# Designing a minibinder for a NUDIX hydrolase

How does a small protein hold on to a surface that is partly oily and partly charged? This site on a NUDIX family hydrolase from Lactobacillaceae sets valine and leucine side chains among glutamates, an asparagine and a glutamine, mostly along a helix. Covering the hydrophobic groups is favorable, but polar groups stripped of water need new partners.

The target sequence is: MIDLSADTNKFKETVLNEEEKYNGHIIRAAEQTVALPDGRQAKRDIVYHADAIAILALTADNKMILEKQWRAPVQKLTLEVPAGKIDTRDKTTLDAVNRELNEETRLQAHHVEKITGFYSSIGFSNEYMTLYLATDLSSVTHELPQDDDEKIDLVYVSYEEATVLFENGQLEDAKTNMAYLYWRTLQ

The starting binder, 67 residues long, is: QESQSDAVKRLLRQFDELKREYGGLIDEATPREFRRVLADYILNGPPHLPNVENFLRRLRRRLRRRR

Here is the predicted structure of the unmutated complex.
């Protein structure tokens, strides 16, 4: 096994100062001044974001659940798997996944397993996402509140339909492409 | 009534049959164009199905003419 931590001193940049530039609803942005290993200084743009989950939710008839929604950063509609920030109220992985599914789809999963974890934009953001497989879905008995300023329509696609969308470039979201490609490995 | 997923499977099969029968006459842009119209049907539903069927009908007619 390769152990990267042995080279820490050769690569580490020491944070000398951090200046907050923005503190918004979902992100905090800062400029760091760092000391490079050779002693020179550099600037680093950092975006702080809560960790999040994404969900490959598969229905009993083998359809993936996608959300059609407007995404302000790209100014268009996207197709994305359900996703949301981790909440400190969540006690287990199953609880976190089911809270998000309830809020966005009104479904609950009776089986959940981790697929993988990743940094979503590691060059400037510390957001860490975990992708889960959720199966054995049923309707919830108690609906959780939704944000009333978000419009989300659900789209259910078979594997063949998802493949057409993927190949046509309609799955433009990293976590969604990852979910689809994982689903392809199960075929 | 045919479901959307069944229609997509049928349309994919129909395109595959044209590729098998006329492969050398089908240029590289055609599969891309087919995927575009098929994705449009998947996203927008039944009113868009004729666009895919017309695409395949016109493609078949063009291929027959070139033989």
């Amino acid at each position: 096994m390769i152990d990267l931590s042995a080279d820490t001193n050769k690569f580490k940049e020491t944070v000398l100062n951090e200046e907050e530039k923005y503190n918004g609803h979902i992100i905090r942005a800062a400029e760091q001044t760092v000391a490079l290993p050779d002693g020179r200084q550099a600037k680093r743009d950092i975006v702080y974001h809560a960790d999040a989950i994404a969900i490959l939710a598969l229905t009993a008839d083998n359809k993936m659940i996608l959300e059609k929604q407007w995404r302000a950063p790209v100014q268009k509609l996207t197709l994305e798997v359900p996703a949301g920030k981790i909440d400190t109220r969540d006690k287990t992985t199953l609880d976190a996944v089911n809270r998000e599914l309830n809020e966005e789809t009104r479904l609950q999963a009776h089986h959940v397993e981790k697929i993988t974890g990743f940094y979503s934009s590691i060059g400037f953001s510390n957001e860490y996402m975990t992708l889960y497989l959720a199966t054995d879905l049923s309707s919830v008995t108690h609906e959780l509140p939704q944000d009333d300023d978000e419009k989300i329509d659900l789209v259910y696609v078979s594997y063949e339909e998802a493949t057409v969308l993927f190949e046509n470039g309609q799955l433009e979201d990293a976590k969604t492409n990852m979910a689809y490609l994982y689903w392809r490995t199960l075929q | 009534q045919e479901s959307q997923s069944d229609a997509v499977k049928r349309l994919l099969r129909q395109f595959d049959e044209l590729k098998r029968e006329y492969g050398g006459l089908i240029d590289e842009a055609t599969p891309r164009e087919f995927r575009r119209v098929l994705a449009d049907y998947i996203l927008n539903g039944p009113p868009h199905l004729p666009n895919v069927e017309n695409f395949l009908r016109r493609l078949r007619r063009r291929l027959r003419r070139r033989r």

The binder meets the site with two helices. On the first, Gln4 hydrogen bonds to target Glu161, Val8 rests against that same glutamate, and Leu12 touches target Val164. On the second, Arg35, Leu38, Ala39, Ile42 and Leu43 cover a stretch from target Glu161 to Gln170, along with target Leu79.

All structures and binding effects here are computed, and none comes from an experiment. Each candidate is made from, and compared with, the best design so far, called the parent.

1. What happens when binder Lys9 goes to Leu and Leu43 to Ile? The candidate is predicted to bind worse, so the parent stays. Lys9 only grazes target Glu160, whereas Leu43 nestles against target Leu79, Leu165 and Gln170. Isoleucine branches closer to the backbone and may fit that patch less well, but the candidate cannot be placed reliably on the target, and either replacement could be responsible.

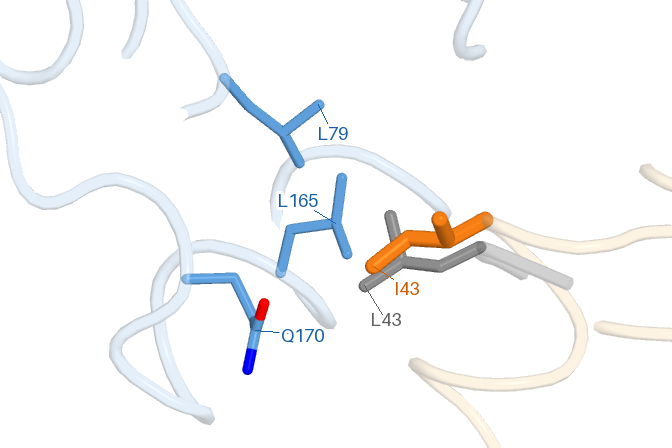
Binder Leu43 to Ile beside target Leu79, Leu165 and Gln170, with the old side chain in gray, the new one in orange and target residues in blue. Dashes in these pictures mark polar contacts in a single prediction; a bond that most other predictions lack is treated as absent in the text.

2. How does the binder fare with Arg32 to Gln, Ala39 to Glu and Leu43 to Val? These replacements are expected to reduce affinity greatly and are dropped. In the parent, Arg32 brushes target Asn168, Ala39 sits against it, and Leu43 reaches the target's leucines. No dependable complex emerges for the candidate. Plausibly, glutamate brings bulk and negative charge too near an acidic surface, while valine falls short of the hydrophobic patch.

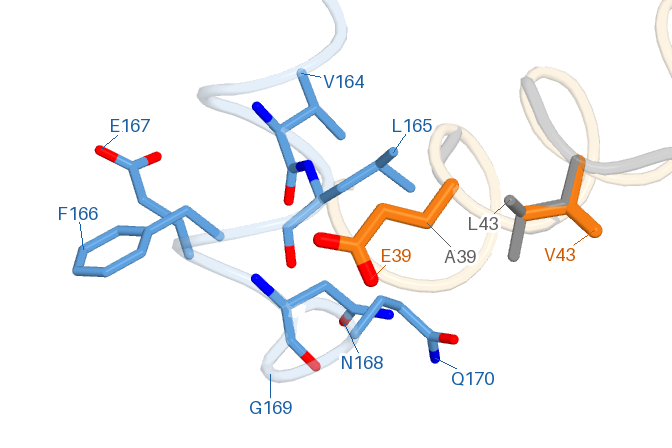
Binder Leu43 to Val and Ala39 to Glu, overlaid on the parent's pose, with target residues Val164 through Gln170.

3. What comes of changing binder Val8 to Ser, Ala39 to Gly and Ile42 to Trp? Predicted binding is far worse, and the parent stands. Ile42 lies at the center of the interface, against target Glu161, Val164 and Leu165, where tryptophan may be too large. The other replacements remove carbon that touches target Glu161 and Asn168, and glycine tends to loosen helices. With the bound arrangement uncertain, these remain possible causes only.

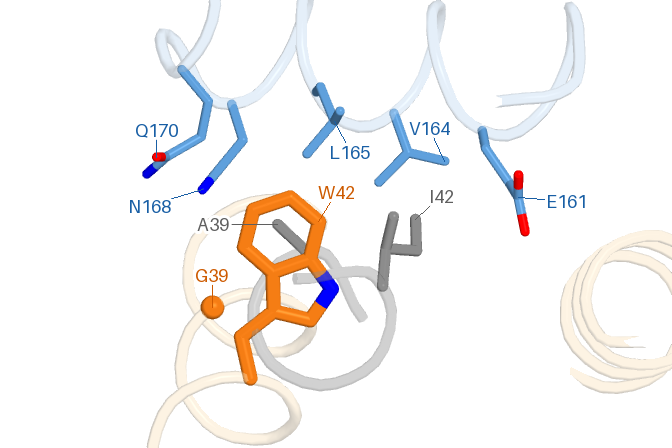
Binder Ile42 to Trp and Ala39 to Gly, overlaid on the parent's pose, near target Glu161, Val164, Leu165 and Asn168.

4. What does binder Gln4 to Arg do on its own? It is expected to enhance affinity, and this candidate becomes the parent. Glutamine offers a hydrogen bond to target Glu161. Arginine lies along that glutamate, forms a salt bridge with it, and hydrogen bonds to the backbone of target Tyr156. Its length and positive charge seem well suited to a spot where a carboxylate sits beside an accessible strand.

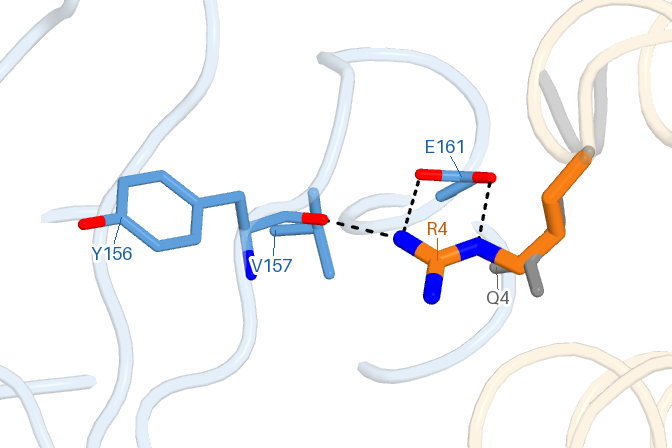
Binder Gln4 to Arg with target Tyr156, Val157 and Glu161.

5. Where do Arg4 to Leu, Leu12 to Glu and Leu43 to Arg leave the binder? It is predicted to bind far worse, so none is kept. Leucine cannot reproduce the polar bonds of Arg4, and the other replacements put charges where the parent covers target Val164, Leu79 and Leu165. Each looks like a chemical mismatch, though there is no trustworthy structure to show which matters most.

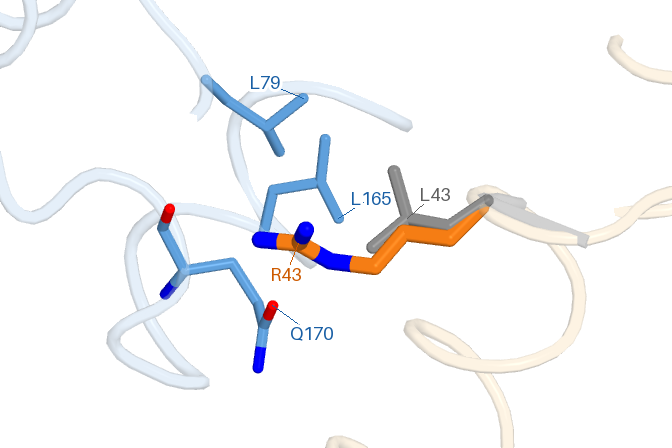
Binder Leu43 to Arg, overlaid on the parent's pose, with target Leu79, Leu165 and Gln170.

6. What if binder Leu12 goes to Ile, Arg36 to Phe and Ile42 to Thr? Expected affinity falls sharply, and the parent is retained. Leu12 normally meets target Val164, while Arg36 only skims target Asn168. Threonine keeps the branching of Ile42 but is smaller and would bring a hydroxyl to target Val164 and Leu165. A poorer hydrophobic center is a reasonable guess, although the replacements come together and the new contacts are unresolved.

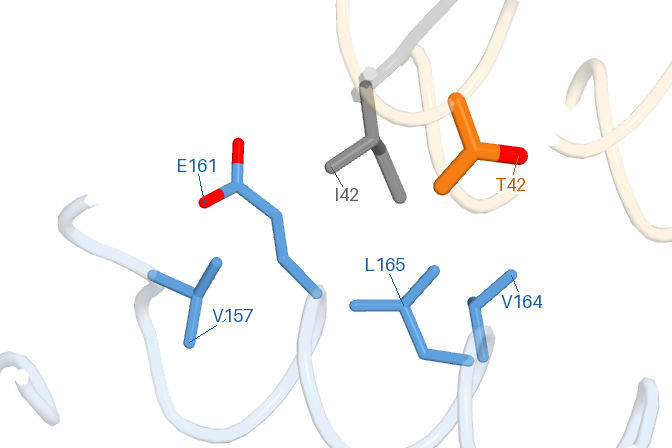
Binder Ile42 to Thr among target Val157, Glu161, Val164 and Leu165.

7. How about binder Leu12 to Val together with Ala39 to Gln? This pair is predicted to make binding much worse and is discarded. Valine may not reach target Val164 as leucine does, and glutamine needs far more room than the alanine beside target Asn168. The candidate has no well-defined position on the target, so neither explanation can be confirmed.

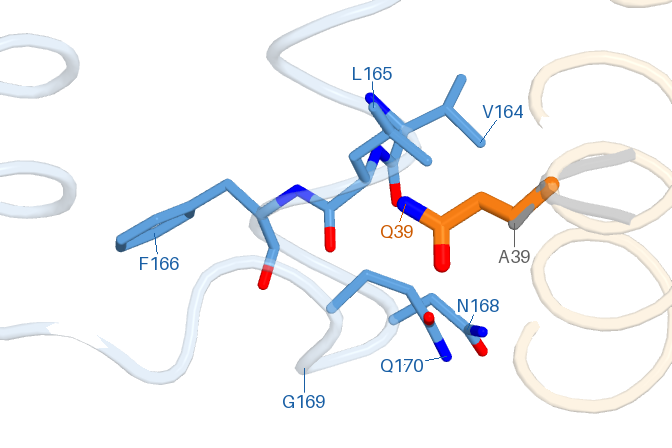
Binder Ala39 to Gln, overlaid on the parent's pose, near target Val164, Leu165, Asn168 and Gln170.

8. What follows from binder Val37 to Leu and Leu38 to Ala? The candidate is predicted to bind better, and both replacements carry forward. Position 37 makes no lasting target contact before or after, and Ala38 only grazes target Val164, which Leu38 presses against. Elsewhere, binder Lys9 and Leu12 gain contact with target Glu160. Removing bulk may let the first helix settle closer, although Leu37, a better helix former than valine, could also contribute.

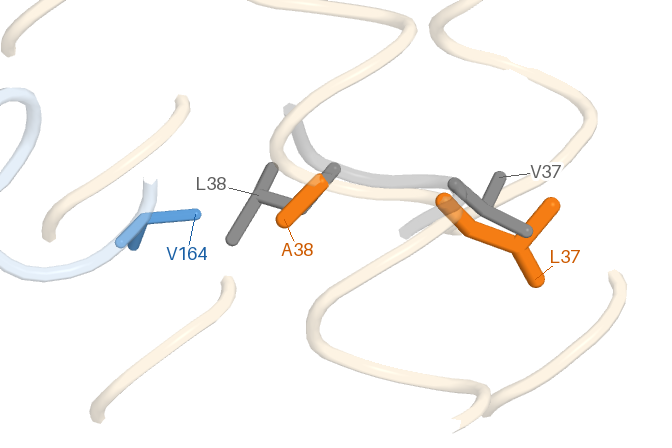
Binder Leu38 to Ala and Val37 to Leu, with target Val164.

9. What is the effect of binder Arg4 to Trp alone? It is expected to reduce affinity steeply, so arginine stays. Tryptophan offers a broad surface, but has no charge to pair with target Glu161 and little flexibility for reaching the backbone of target Tyr156. Its own contacts cannot be assigned, yet this single replacement suggests that size is no substitute for arginine's polar interactions.

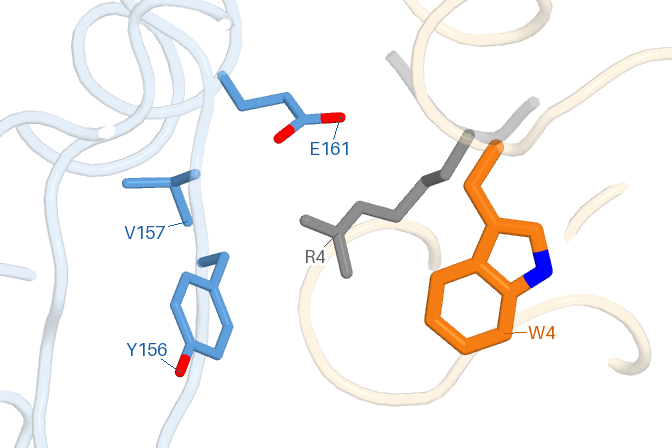
Binder Arg4 to Trp beside target Tyr156, Val157 and Glu161.

10. How do binder Ser3 to Asp and Arg4 to Phe perform together? The candidate is predicted to bind far worse and is set aside, with no reliable bound structure. Ser3 lies in a loop without steady target contact, so the likelier cause is losing the bonds from Arg4 to target Glu161 and Tyr156. That agrees with the tryptophan result, though aspartate may add repulsion from the acidic site.

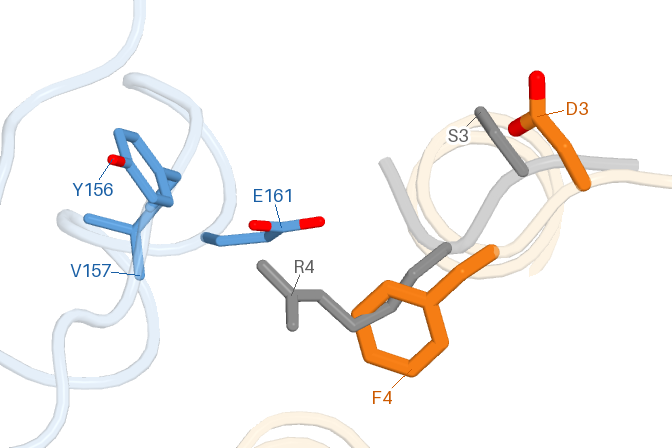
Binder Arg4 to Phe and Ser3 to Asp, with target Tyr156, Val157 and Glu161.

11. What happens with binder Gln14 to Glu, Tyr22 to Phe and Leu25 to Glu? Predicted binding is about the same, and the parent is kept. Positions 14 and 22 are in the first helix and position 25 is in a loop. None engages the target consistently in either design, which probably explains why even added negative charge is tolerated here.

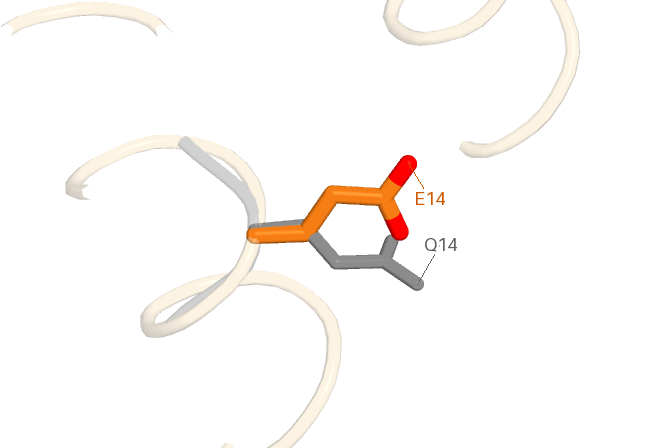
Binder Gln14 to Glu, with no target residue near enough to draw.

12. What does binder Ala39 to Val do by itself? It is expected to reduce affinity, so alanine remains. Alanine touches target Asn168, while valine also reaches target Val164, Leu165 and Gln170, and binder Arg35 picks up contact with Asn168. However, binder Ile42 loses its contact with target Leu165. Valine may act as a wedge, making contacts of its own at the expense of the central fit.

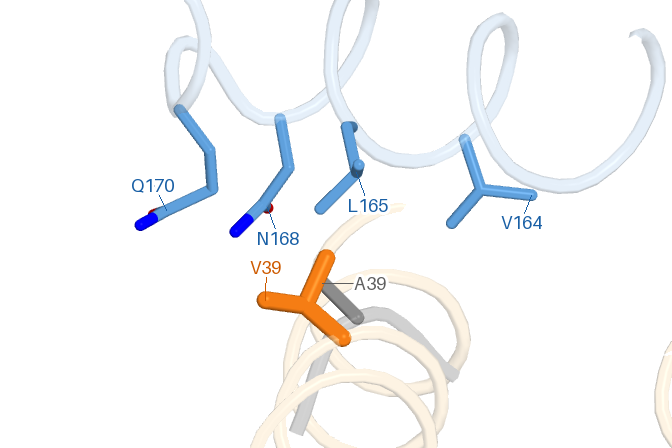
Binder Ala39 to Val among target Val164, Leu165, Asn168 and Gln170.

13. How does the binder respond to Lys9 to Arg? Expected affinity is essentially unchanged, and the parent keeps its lysine. Lys9 leans on target Glu160, and arginine makes a salt bridge there, but binder Arg4 stops packing against target Glu161. The gain and loss may cancel, or the new ion pair may be worth little in competition with water.

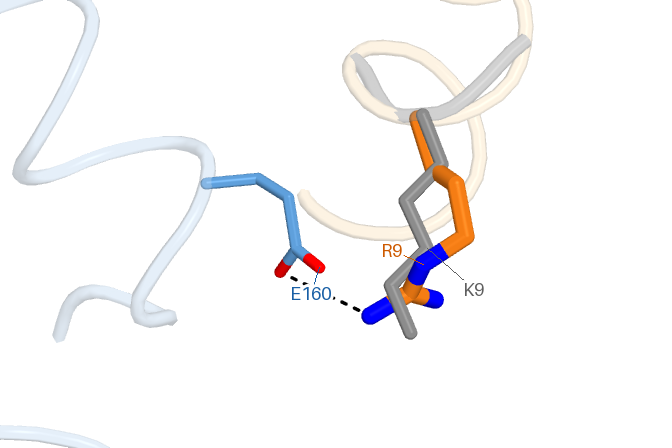
Binder Lys9 to Arg next to target Glu160.

14. What results from binder Arg4 to Gln, Ala39 to Ser and Ile42 to Phe? This candidate is predicted to bind much worse and goes no further. Returning to glutamine gives up the salt bridge to target Glu161. Serine adds a hydroxyl near target Asn168, and phenylalanine may crowd target Val164 and Leu165, where isoleucine fits. The complex is too uncertain to apportion the loss among them.

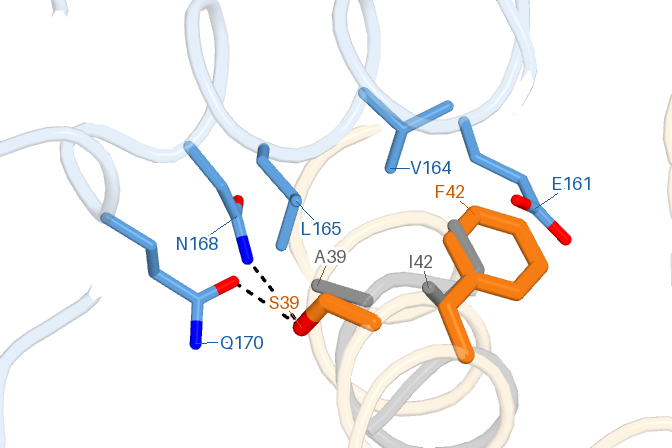
Binder Ile42 to Phe and Ala39 to Ser, with target Glu161, Val164, Leu165, Asn168 and Gln170.

15. What comes of binder Val8 to Ile, Thr30 to Asp and Arg35 to Tyr? Together they are expected to enhance affinity, and all are adopted. Ile8 keeps valine's contact with target Glu161 and extends to Glu160. Where Arg35 lies against target Glu167, Tyr35 spans Val164, Glu167 and Asn168. Position 30 has no steady target contact either way. Binder Ser5 also gains a hydrogen bond to target Ser158, and binder Ala38 closes onto Val164. Broader, closer packing probably explains the improvement, but no single replacement can take the credit.

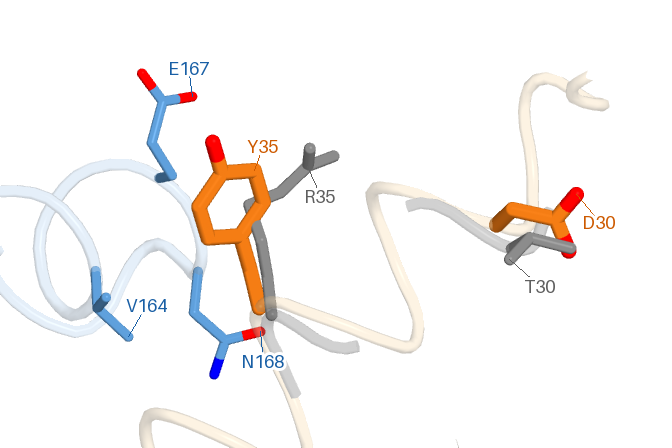
Binder Arg35 to Tyr and Thr30 to Asp, with target Val164, Glu167 and Asn168.

Candidate 15 is the best design overall, predicted to bind far better than the start and with a confidently modelled interface. It carries Gln4 to Arg, Val8 to Ile, Thr30 to Asp, Arg35 to Tyr, Val37 to Leu and Leu38 to Ala.

Its sequence is: QESRSDAIKRLLRQFDELKREYGGLIDEADPREFYRLAADYILNGPPHLPNVENFLRRLRRRLRRRR

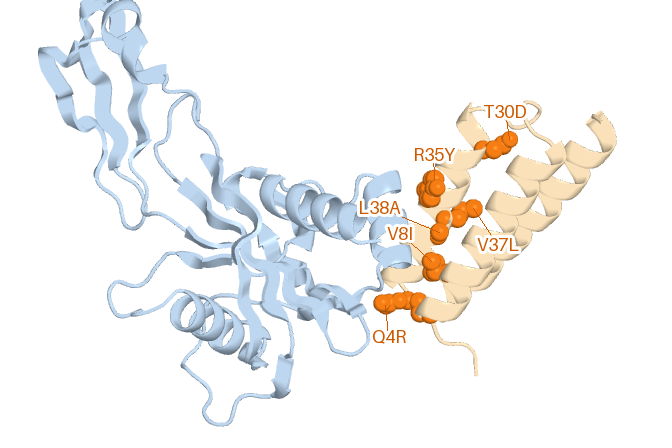
The final complex, with the target in pale blue, the binder in pale orange and side chains that differ from the start as orange spheres.

So what does this target want from a binder? The predictions favor a charged anchor beside a closely fitted hydrophobic center. The anchor is binder Arg4, which pairs with target Glu161 and bonds to the backbone of target Tyr156. The center is binder Leu12, Ile42 and Leu43, covering target Val164, Leu165 and Leu79. Every candidate that alters those aliphatic side chains is predicted to bind worse, though always with other replacements present.

Around that center, the predictions favor alanine at binder position 39, against target Asn168. On the evidence of combined replacements, they also favor alanine at 38 with leucine at 37, isoleucine at 8 along the target's glutamates, and tyrosine at 35 across its helix. Lysine and arginine serve about equally at binder position 9. They argue against aromatic residues in place of Arg4 and larger side chains at 39, and less directly against charges at 12 or 43 and polar or aromatic side chains at 42.